Scientist: The target is a DUF2225 domain-containing protein from Bacillota.

Target sequence: MDFLYDNSMGCLFCIKTFKTKKPRLSRLPVRARDTDFYLRYEYVNPYVYEAVVCPHCAMAFTDKFAPLSDRSRAILQDSYIKQAQQEDFSGPRSLEQGIRSLKLALICASLISESPPVFTGLCMRIAWLNRELGNQAEELQFLKRAYDAYAYIYSEVRFDEFKISESNLLHMLAELSCRLNEPDRARKWFGSLFMLNDQDYRFLNEARDRWLDYKETLKK

Starting nanobody, numbered sequentially like the target: QVQLQESGGGLVAAGGSLRLSCAASGNLNVFLELGWYRQAPGKERELVASIQNYAPPEYADSVKGRFTISRDNAKNTVYLAMASLKPEDTAVYYCAAINAWKLLPTDPALIKYNYWGQGTQVTVSS

The two are predicted to dock like this:
């Protein structure tokens, strides 16, 4: 059974084409979903392949990256391209290679001032893959970075510009507060989430159950 | 290669104000974190304020409400606005930064701050 295929694409920086593995998501059953929405697939972990790395110039990016401006291109040239080692990401990847590719994409995103949702998405993927490895210290470090970026997005009050729903944002802030063991923050964010109107009933019930479960852990 | 240069220190009376500047030789986006530290005579260097991409600023408890960190990306400069200064704020103030490449450390005990300025003296007279 072939769960990966070669995809031809153009590099955002050097424009040259290259091949990279992509998962066949339609052939990958979901086994479970973690409370922070990490989907656990069978056979292949598709998050391992979300960041692509150009074999010609080493730029790392995802399909969520915007086209490069002239300013962003100059910053990448000076601060990333000159220092990057060329590495082979063309074949099947380990979890460690997946994490490395995502971290390279996070460096590129930071250098070019990518949107906050792109930054948070990369932090969450890095945290999830570290959870798979059992590397709790690294997982928590990147959950903290994601929490801070989600809180920043919320403070801007421009959810449609960032293409994230307020209910999903509040759920993530509440969930990450639990995982970071910040009970006062969790109480605040769950409270805000439960005050929203016009929400999916099943979604709210899952959030209520999560809040109750977390409160039980605090009694110990 | 990137250099940090502090300025704006000096002598000021208690209750007064100063603004410190830290000019970087390159684009501030190359840094995950930028911050101000201070070291008083005979004491250890301590964090005063830090600013990260995609996060609100953080402050030491001793300066909250009196100091404000900010950045001007067009000028590649980080500022520390200091108000209601006290004699206890007397110290050498250092600009510090962590490069984005720290996301790929090979050593788990790596130091968070890669770059330091030379320092600027702030003296608050009673």
């Amino acid at each position: 059974m072939d769960f990966l295929y070669d995809n031809s694409m153009g590099c955002l920086f050097c424009i040259k084409t290259f091949k990279t593995k992509k998962p066949r998501l339609s052939r990958l059953p979901v086994r479970a979903r973690d409370t922070d929405f990490y989907l656990r697939y069978e056979y292949v972990n598709p998050y391992v392949y979300e960041a692509v790395v150009c074999p010609h110039c080493a730029m790392a990016f995802t399909d969520k990256f915007a086209p490069l401006s002239d300013r962003s291109r100059a910053i990448l040239q000076d601060s990333y391209i000159k220092q990057a080692q060329q590495e082979d990401f063309s074949g099947p990847r380990s979890l460690e290679q997946g994490i490395r590719s995502l971290k390279l994409a996070l460096i590129c995103a930071s250098l070019i001032s990518e949107s906050p949702p792109v930054f948070t998405g990369l932090c969450m993927r890095i945290a999830w893959l570290n959870r798979e490895l059992g590397n709790q210290a690294e997982e928590l470090q990147f959950l903290k970075r994601a929490y801070d970026a989600y809180a920043y997005i919320y403070s801007e009050v421009r959810f449609d510009e960032f293409k994230i729903s307020e209910s999903n944002l509040l759920h993530m802030l509440a969930e990450l507060s639990c995982r970071l063991n910040e009970p006062d923050r969790a109480r605040k964010w769950f409270g805000s989430l439960f005050m929203l109107n016009d929400q999916d009933y099943r979604f709210l019930n899952e959030a209520r159950d999560r809040w109750l479960d977390y409160k039980e852990t605090l009694k110990k | 290669q990137v250099q940090l240069q502090e300025s704006g220190g000096g002598l000021v009376a208690a209750g007064g104000s100063l603004r410190l500047s830290c000019a970087a030789s390159g684009n501030l986006n190359v840094f995950l974190e930028l911050g101000w530290y201070r070291q008083a005579p005979g004491k250890e260097r301590e964090l005063v304020a830090s600013i990260q991409n995609y996060a609100p600023p953080e402050y030491a408890d001793s300066v909250k409400g009196r100091f404000t960190i900010s950045r001007d990306n067009a000028k590649n400069t980080v500022y520390l606005a200091m108000a209601s200064l006290k004699p206890e704020d007397t110290a050498v103030y250092y600009c510090a930064a962590i490069n984005a490449w720290k996301l790929l450390p090979t050593d788990p005990a790596l130091i968070k701050y890669n770059y330091w300025g030379q320092g600027t003296q702030v003296t608050v007279s009673s």

All structures and outcomes here are model predictions, untested by experiment.

Quick sanity check on V30I in the binder: predicted gain, loss, or wash?

Colleague: A wash. In CDR1, V30 rests against target L111. The larger isoleucine keeps that contact and reaches target S79, to no apparent benefit. The starting design remains our reference.

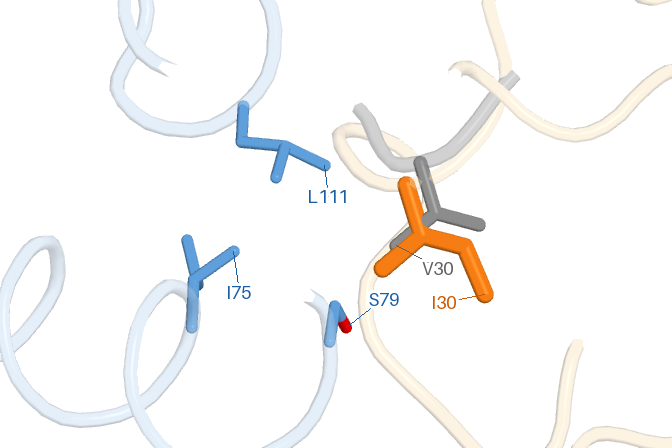
V30I beside target I75, S79 and L111, with the old side chain gray, the new one orange and target residues blue. Only one of the repeated predictions is pictured each time, with dashes for its possible hydrogen bonds; some don't hold up in repeat predictions, and the text doesn't count them.

Scientist: Can you tell me whether Y54D, A55Y and W101F together improve or worsen predicted binding?

Colleague: They worsen it greatly, leaving no reliable bound structure. In the reference, CDR2's Y54 lies against target P116, F119 and A149, A55 meets target D148, and CDR3's W101 nestles among target Y80, L104 and I107. Aspartate seems ill suited to Y54's nonpolar surroundings, but no change is isolated.

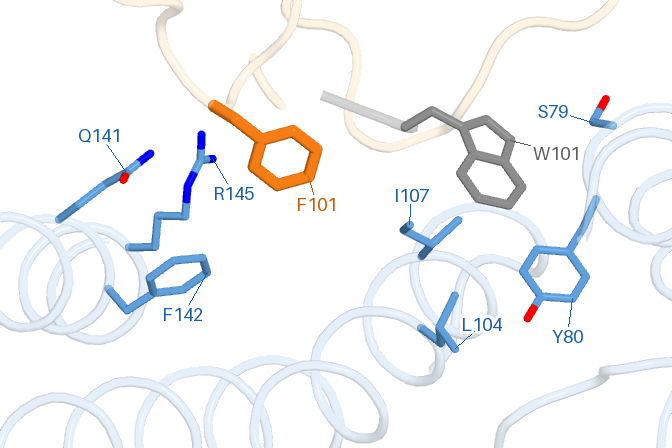
W101F overlaid on the reference pose, near target S79, Y80, L104 and I107.

Scientist: Is the N29Y mutant a predicted improvement over the reference?

Colleague: No, it's a step backward. CDR1's N29 touches target L111 and hydrogen-bonds to target S113. Tyrosine contacts target R71, I75 and S113 but loses the bond and the L111 contact, suggesting that a small polar side chain fits better.

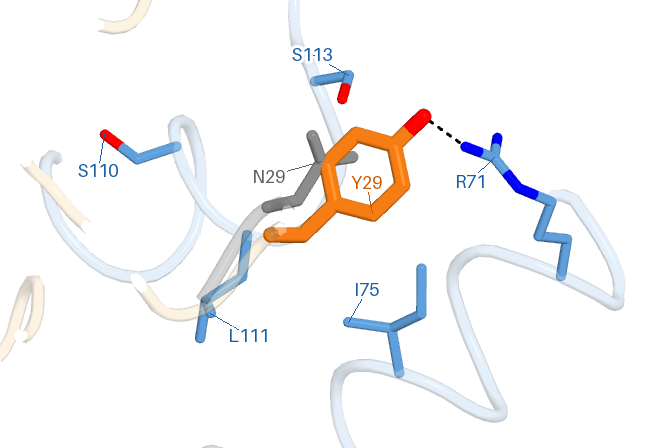
N29Y with target R71, I75, L111 and S113.

Scientist: Tell me plainly whether L32A, E33W and Y54P together are expected to help or harm binding.

Colleague: They harm it badly, and the mutant has no convincing placement. Binder L32 and E33 only graze target R145, whereas Y54 hydrogen-bonds to the backbone of target E114 and A149. Proline lacks both the aromatic ring and a backbone NH, a plausible cause, though the bulky tryptophan or lost leucine could contribute.

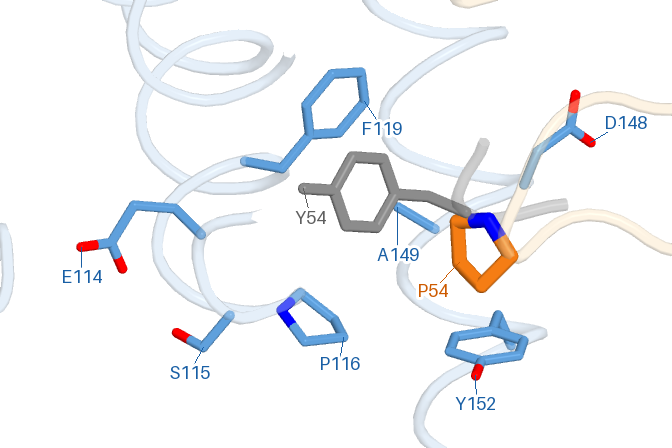
Y54P overlaid on the reference pose, near target E114, P116, F119 and A149.

Scientist: Is L103A a predicted upgrade?

Colleague: No, a major downgrade, with no trustworthy complex. CDR3's L103 sits against target L106, I107 and F142, while its backbone bonds to target K103. Alanine could still offer that backbone, so this lone change points to the leucine side chain as a hydrophobic anchor.

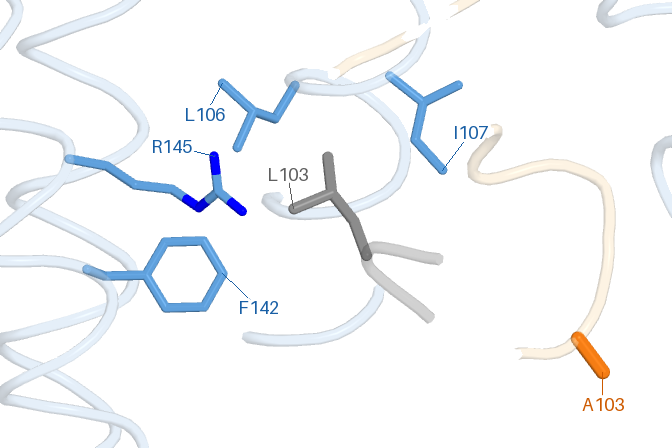
L103A overlaid on the reference pose, near target L106, I107 and F142.

Scientist: Quick check on N53D, L103P and L104F: modelled gain, loss, or wash?

Colleague: A heavy loss, with the binding mode unresolved. Binder N53 only brushes target S110, but binder L104 contacts target R100, K103, L104 and I107. Proline removes the apparent anchor at 103 and constrains the loop, which may suffice. The other changes can't be judged separately.

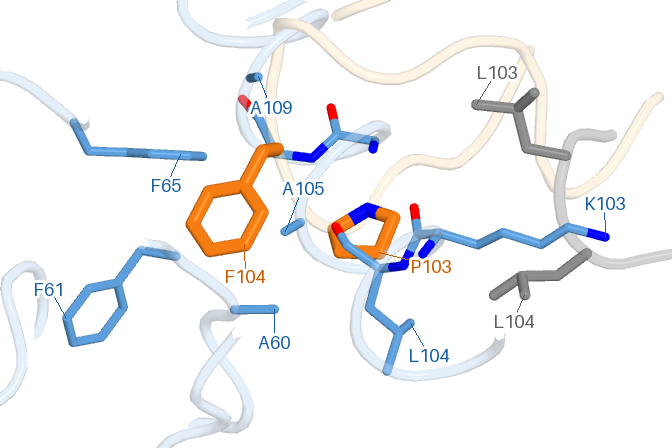
L104F and L103P overlaid on the reference pose, near target K103, L104 and I107.

Scientist: Do Q52R, N53K and P56L together improve or worsen predicted binding?

Colleague: They improve it, so this mutant becomes the reference. These CDR2 positions had little or no contact before. Now R52 forms a salt bridge with target D148, despite like-charged target K144 nearby. K53 hydrogen-bonds to target S113 and the S110 backbone, and L56 leans on target Y152.

The binder shifts, losing N29's contacts with target L111 and S113, and Y54's backbone bond to target A149. The new interactions presumably outweigh that, though the credit belongs to the set.

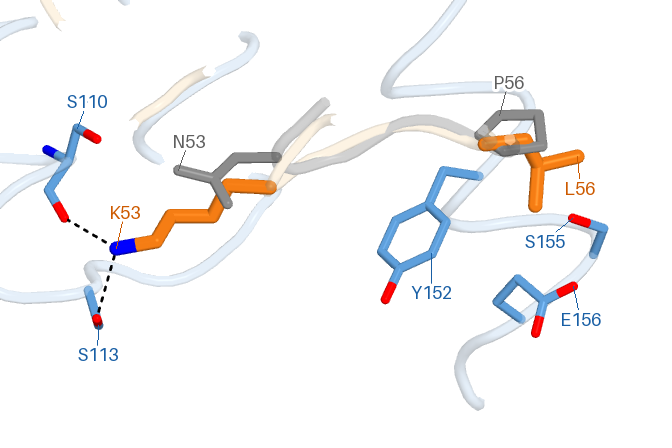
P56L and N53K with target S110, S113 and Y152.

Scientist: Does the mutant with Y54R, L103Y and Y113R beat the reference in the predictions?

Colleague: No, it's a long step backward, without a dependable docked position. In the reference, binder Y54 covers target P116 and F119, L103 meets target E138 and F142, and CDR3's Y113 lies against target Y80, Q83 and I107. Putting charges on those largely nonpolar surfaces could be costly, as could enlarging 103.

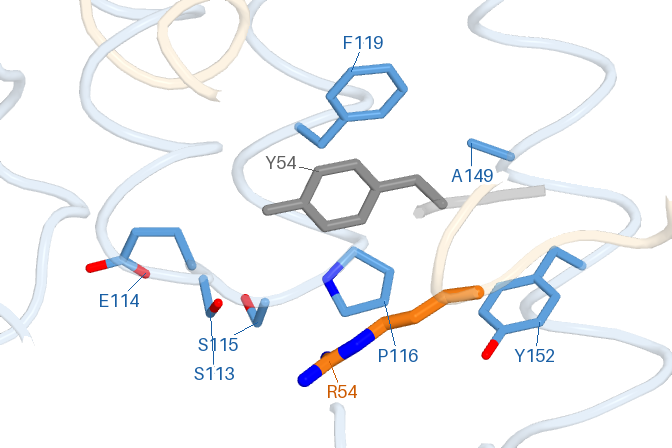
Y54R overlaid on the reference pose, near target E114, P116 and F119.

Scientist: Plainly, is D107Y expected to help or harm binding?

Colleague: It harms it severely, and no credible complex emerges. CDR3's D107 only skims target R100 and K103, so direct contacts don't explain this. Its negative charge may complement those residues, or it may support the loop's shape.

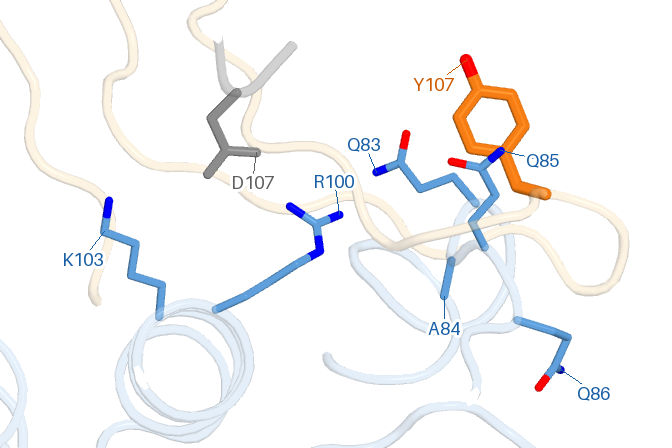
D107Y overlaid on the reference pose, near target Q83, R100 and K103.

Scientist: Are L32S, L56I and Y113K together a predicted upgrade?

Colleague: No, a steep downgrade. Binder L32 contacts target S110 and F119 in the reference, and Y113 covers target Y80 and I107, but neither polar replacement holds a contact. Isoleucine at 56 trades target Y152 for S155. Binder Y54 regains its bond to target A149, while A55 leaves target D148. Lost hydrophobic contact is a likely cause, though I can't divide the blame.

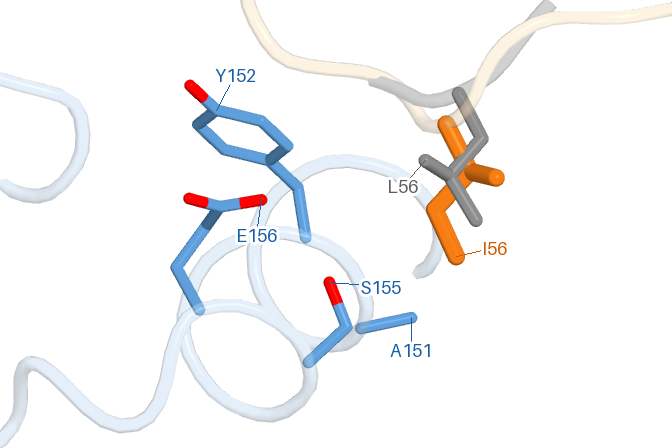
L56I with target A151, Y152, S155 and E156.

Scientist: Quick sanity check on P105A: predicted gain, loss, or wash?

Colleague: A gain, and it becomes the reference. Neither residue at this CDR3 position makes lasting contact with the target, so the effect looks indirect. Removing proline may let the loop settle differently, and over in CDR2, Y54 recovers its backbone bond to target A149.

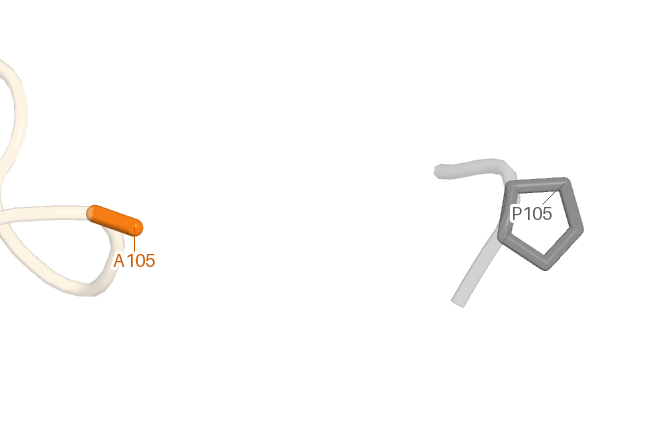
P105A, with the old binder overlaid on the new pose and no target residue near enough to draw.

Scientist: Can you tell me whether A100L, W101F and I111L improve or worsen modelled binding?

Colleague: They improve it, and all three CDR3 changes enter the reference. Where A100 scarcely reached target I107, S110 and L111, leucine sits snugly against them, plausibly filling a gap. F101 keeps tryptophan's contacts with target Y80 and I107 but cannot bond to the target's S79 backbone. Binder position 111, previously unengaged, now meets target Q141.

Elsewhere, binder P108 reaches target E138 and L103's backbone bonds to target K103. Some contacts go: binder V30 with target L111, K53 with the target's S110 backbone, and L103 with target I107. W101F also appeared in an earlier losing mutant, so it is tolerated in this company, but may not help by itself.

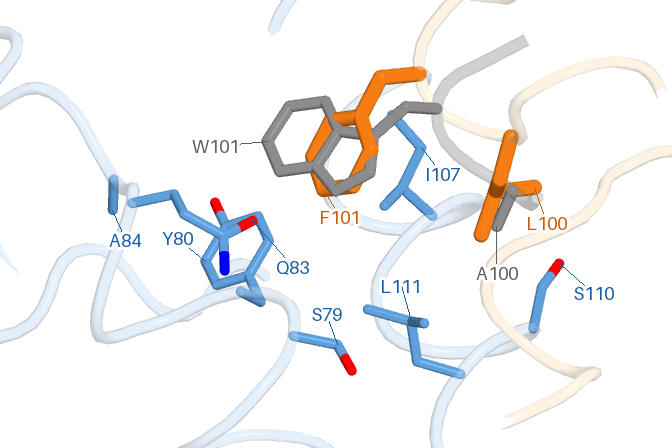
W101F and A100L with target S79, Y80, I107, S110 and L111.

Scientist: Is the mutant with Y54R, L103P and A105S a predicted improvement over the reference?

Colleague: No, it falls far behind and has no reliable bound arrangement. It gives up Y54's ring against target P116 and F119, and L103's side chain against target L106, F142 and R145, which probably explains much of the loss. Binder A105 bonds to target K103 through its backbone, which serine could in principle retain.

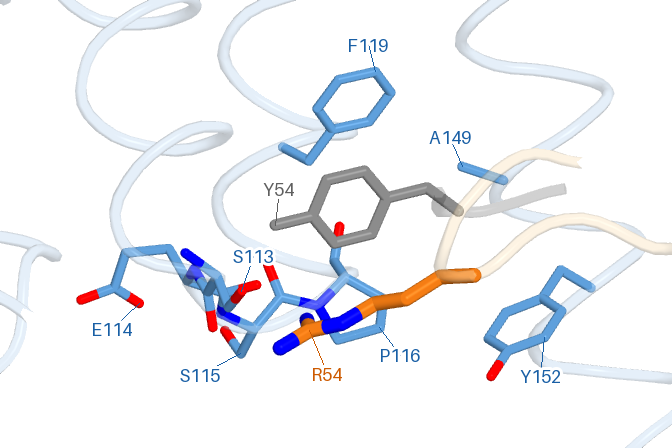
Y54R overlaid on the reference pose, beside target E114, P116, F119 and A149.

Scientist: Tell me plainly whether E58K, L100V and F101N are predicted to help or harm binding.

Colleague: They harm it greatly. CDR2's E58 sits near like-charged target D148, yet lysine finds no steady partner. Valine at 100 keeps only target I107, and asparagine at 101 leaves target Y80 and I107, just grazing R145. The binder shifts, and N29 loses target L111 and S113. Reduced hydrophobic coverage probably outweighs any relief of charge repulsion.

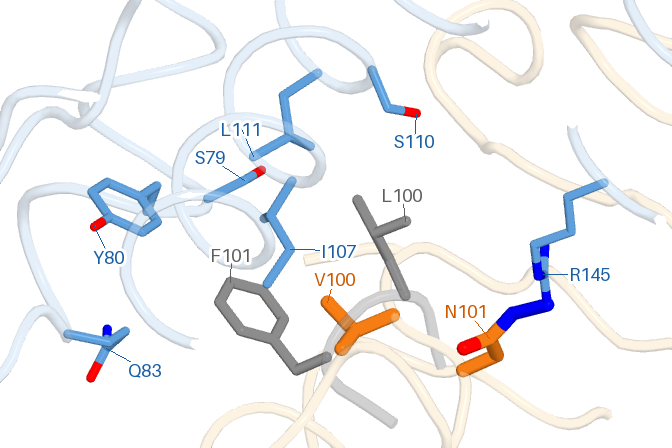
L100V and F101N with target Y80, I107, S110, L111 and R145.

Scientist: Which design is best overall?

Colleague: The one carrying Q52R, N53K, P56L, A100L, W101F, P105A and I111L. Its predicted binding is far better than the starting design's, and its interface is modelled with confidence.

Its sequence: QVQLQESGGGLVAAGGSLRLSCAASGNLNVFLELGWYRQAPGKERELVASIRKYALPEYADSVKGRFTISRDNAKNTVYLAMASLKPEDTAVYYCAAINLFKLLATDPALLKYNYWGQGTQVTVSS

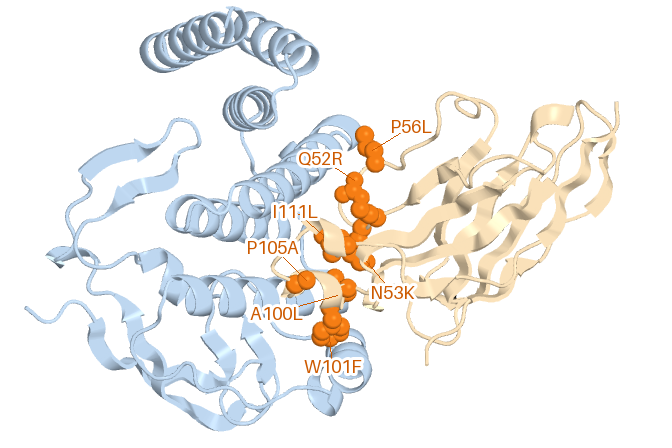
The final complex, with the target pale blue, the binder pale orange and side chains that differ from the start as orange spheres.

Scientist: So what does this target want from a binder?

Colleague: The predictions favor hydrophobic CDR3 side chains on the target's helical surface around Y80, L106, I107, L111 and F142: leucines at binder positions 100, 103 and 104, and an aromatic ring at 101. Single changes support keeping L103, D107 and the hydrogen-bonding N29, and using alanine over proline at 105.

In CDR2, they favor Y54 against target P116 and F119, flanked by R52 pairing with target D148, K53 bonding to target S113, and L56 on target Y152. Every mutant replacing Y54 fares badly, though always alongside other changes.

They argue against shrinking the hydrophobic anchors or replacing them with polar residues or proline, and against tyrosine at binder 29 or 107. Polar replacements at binder 32 and 113 are also suspect, though tried only in combination.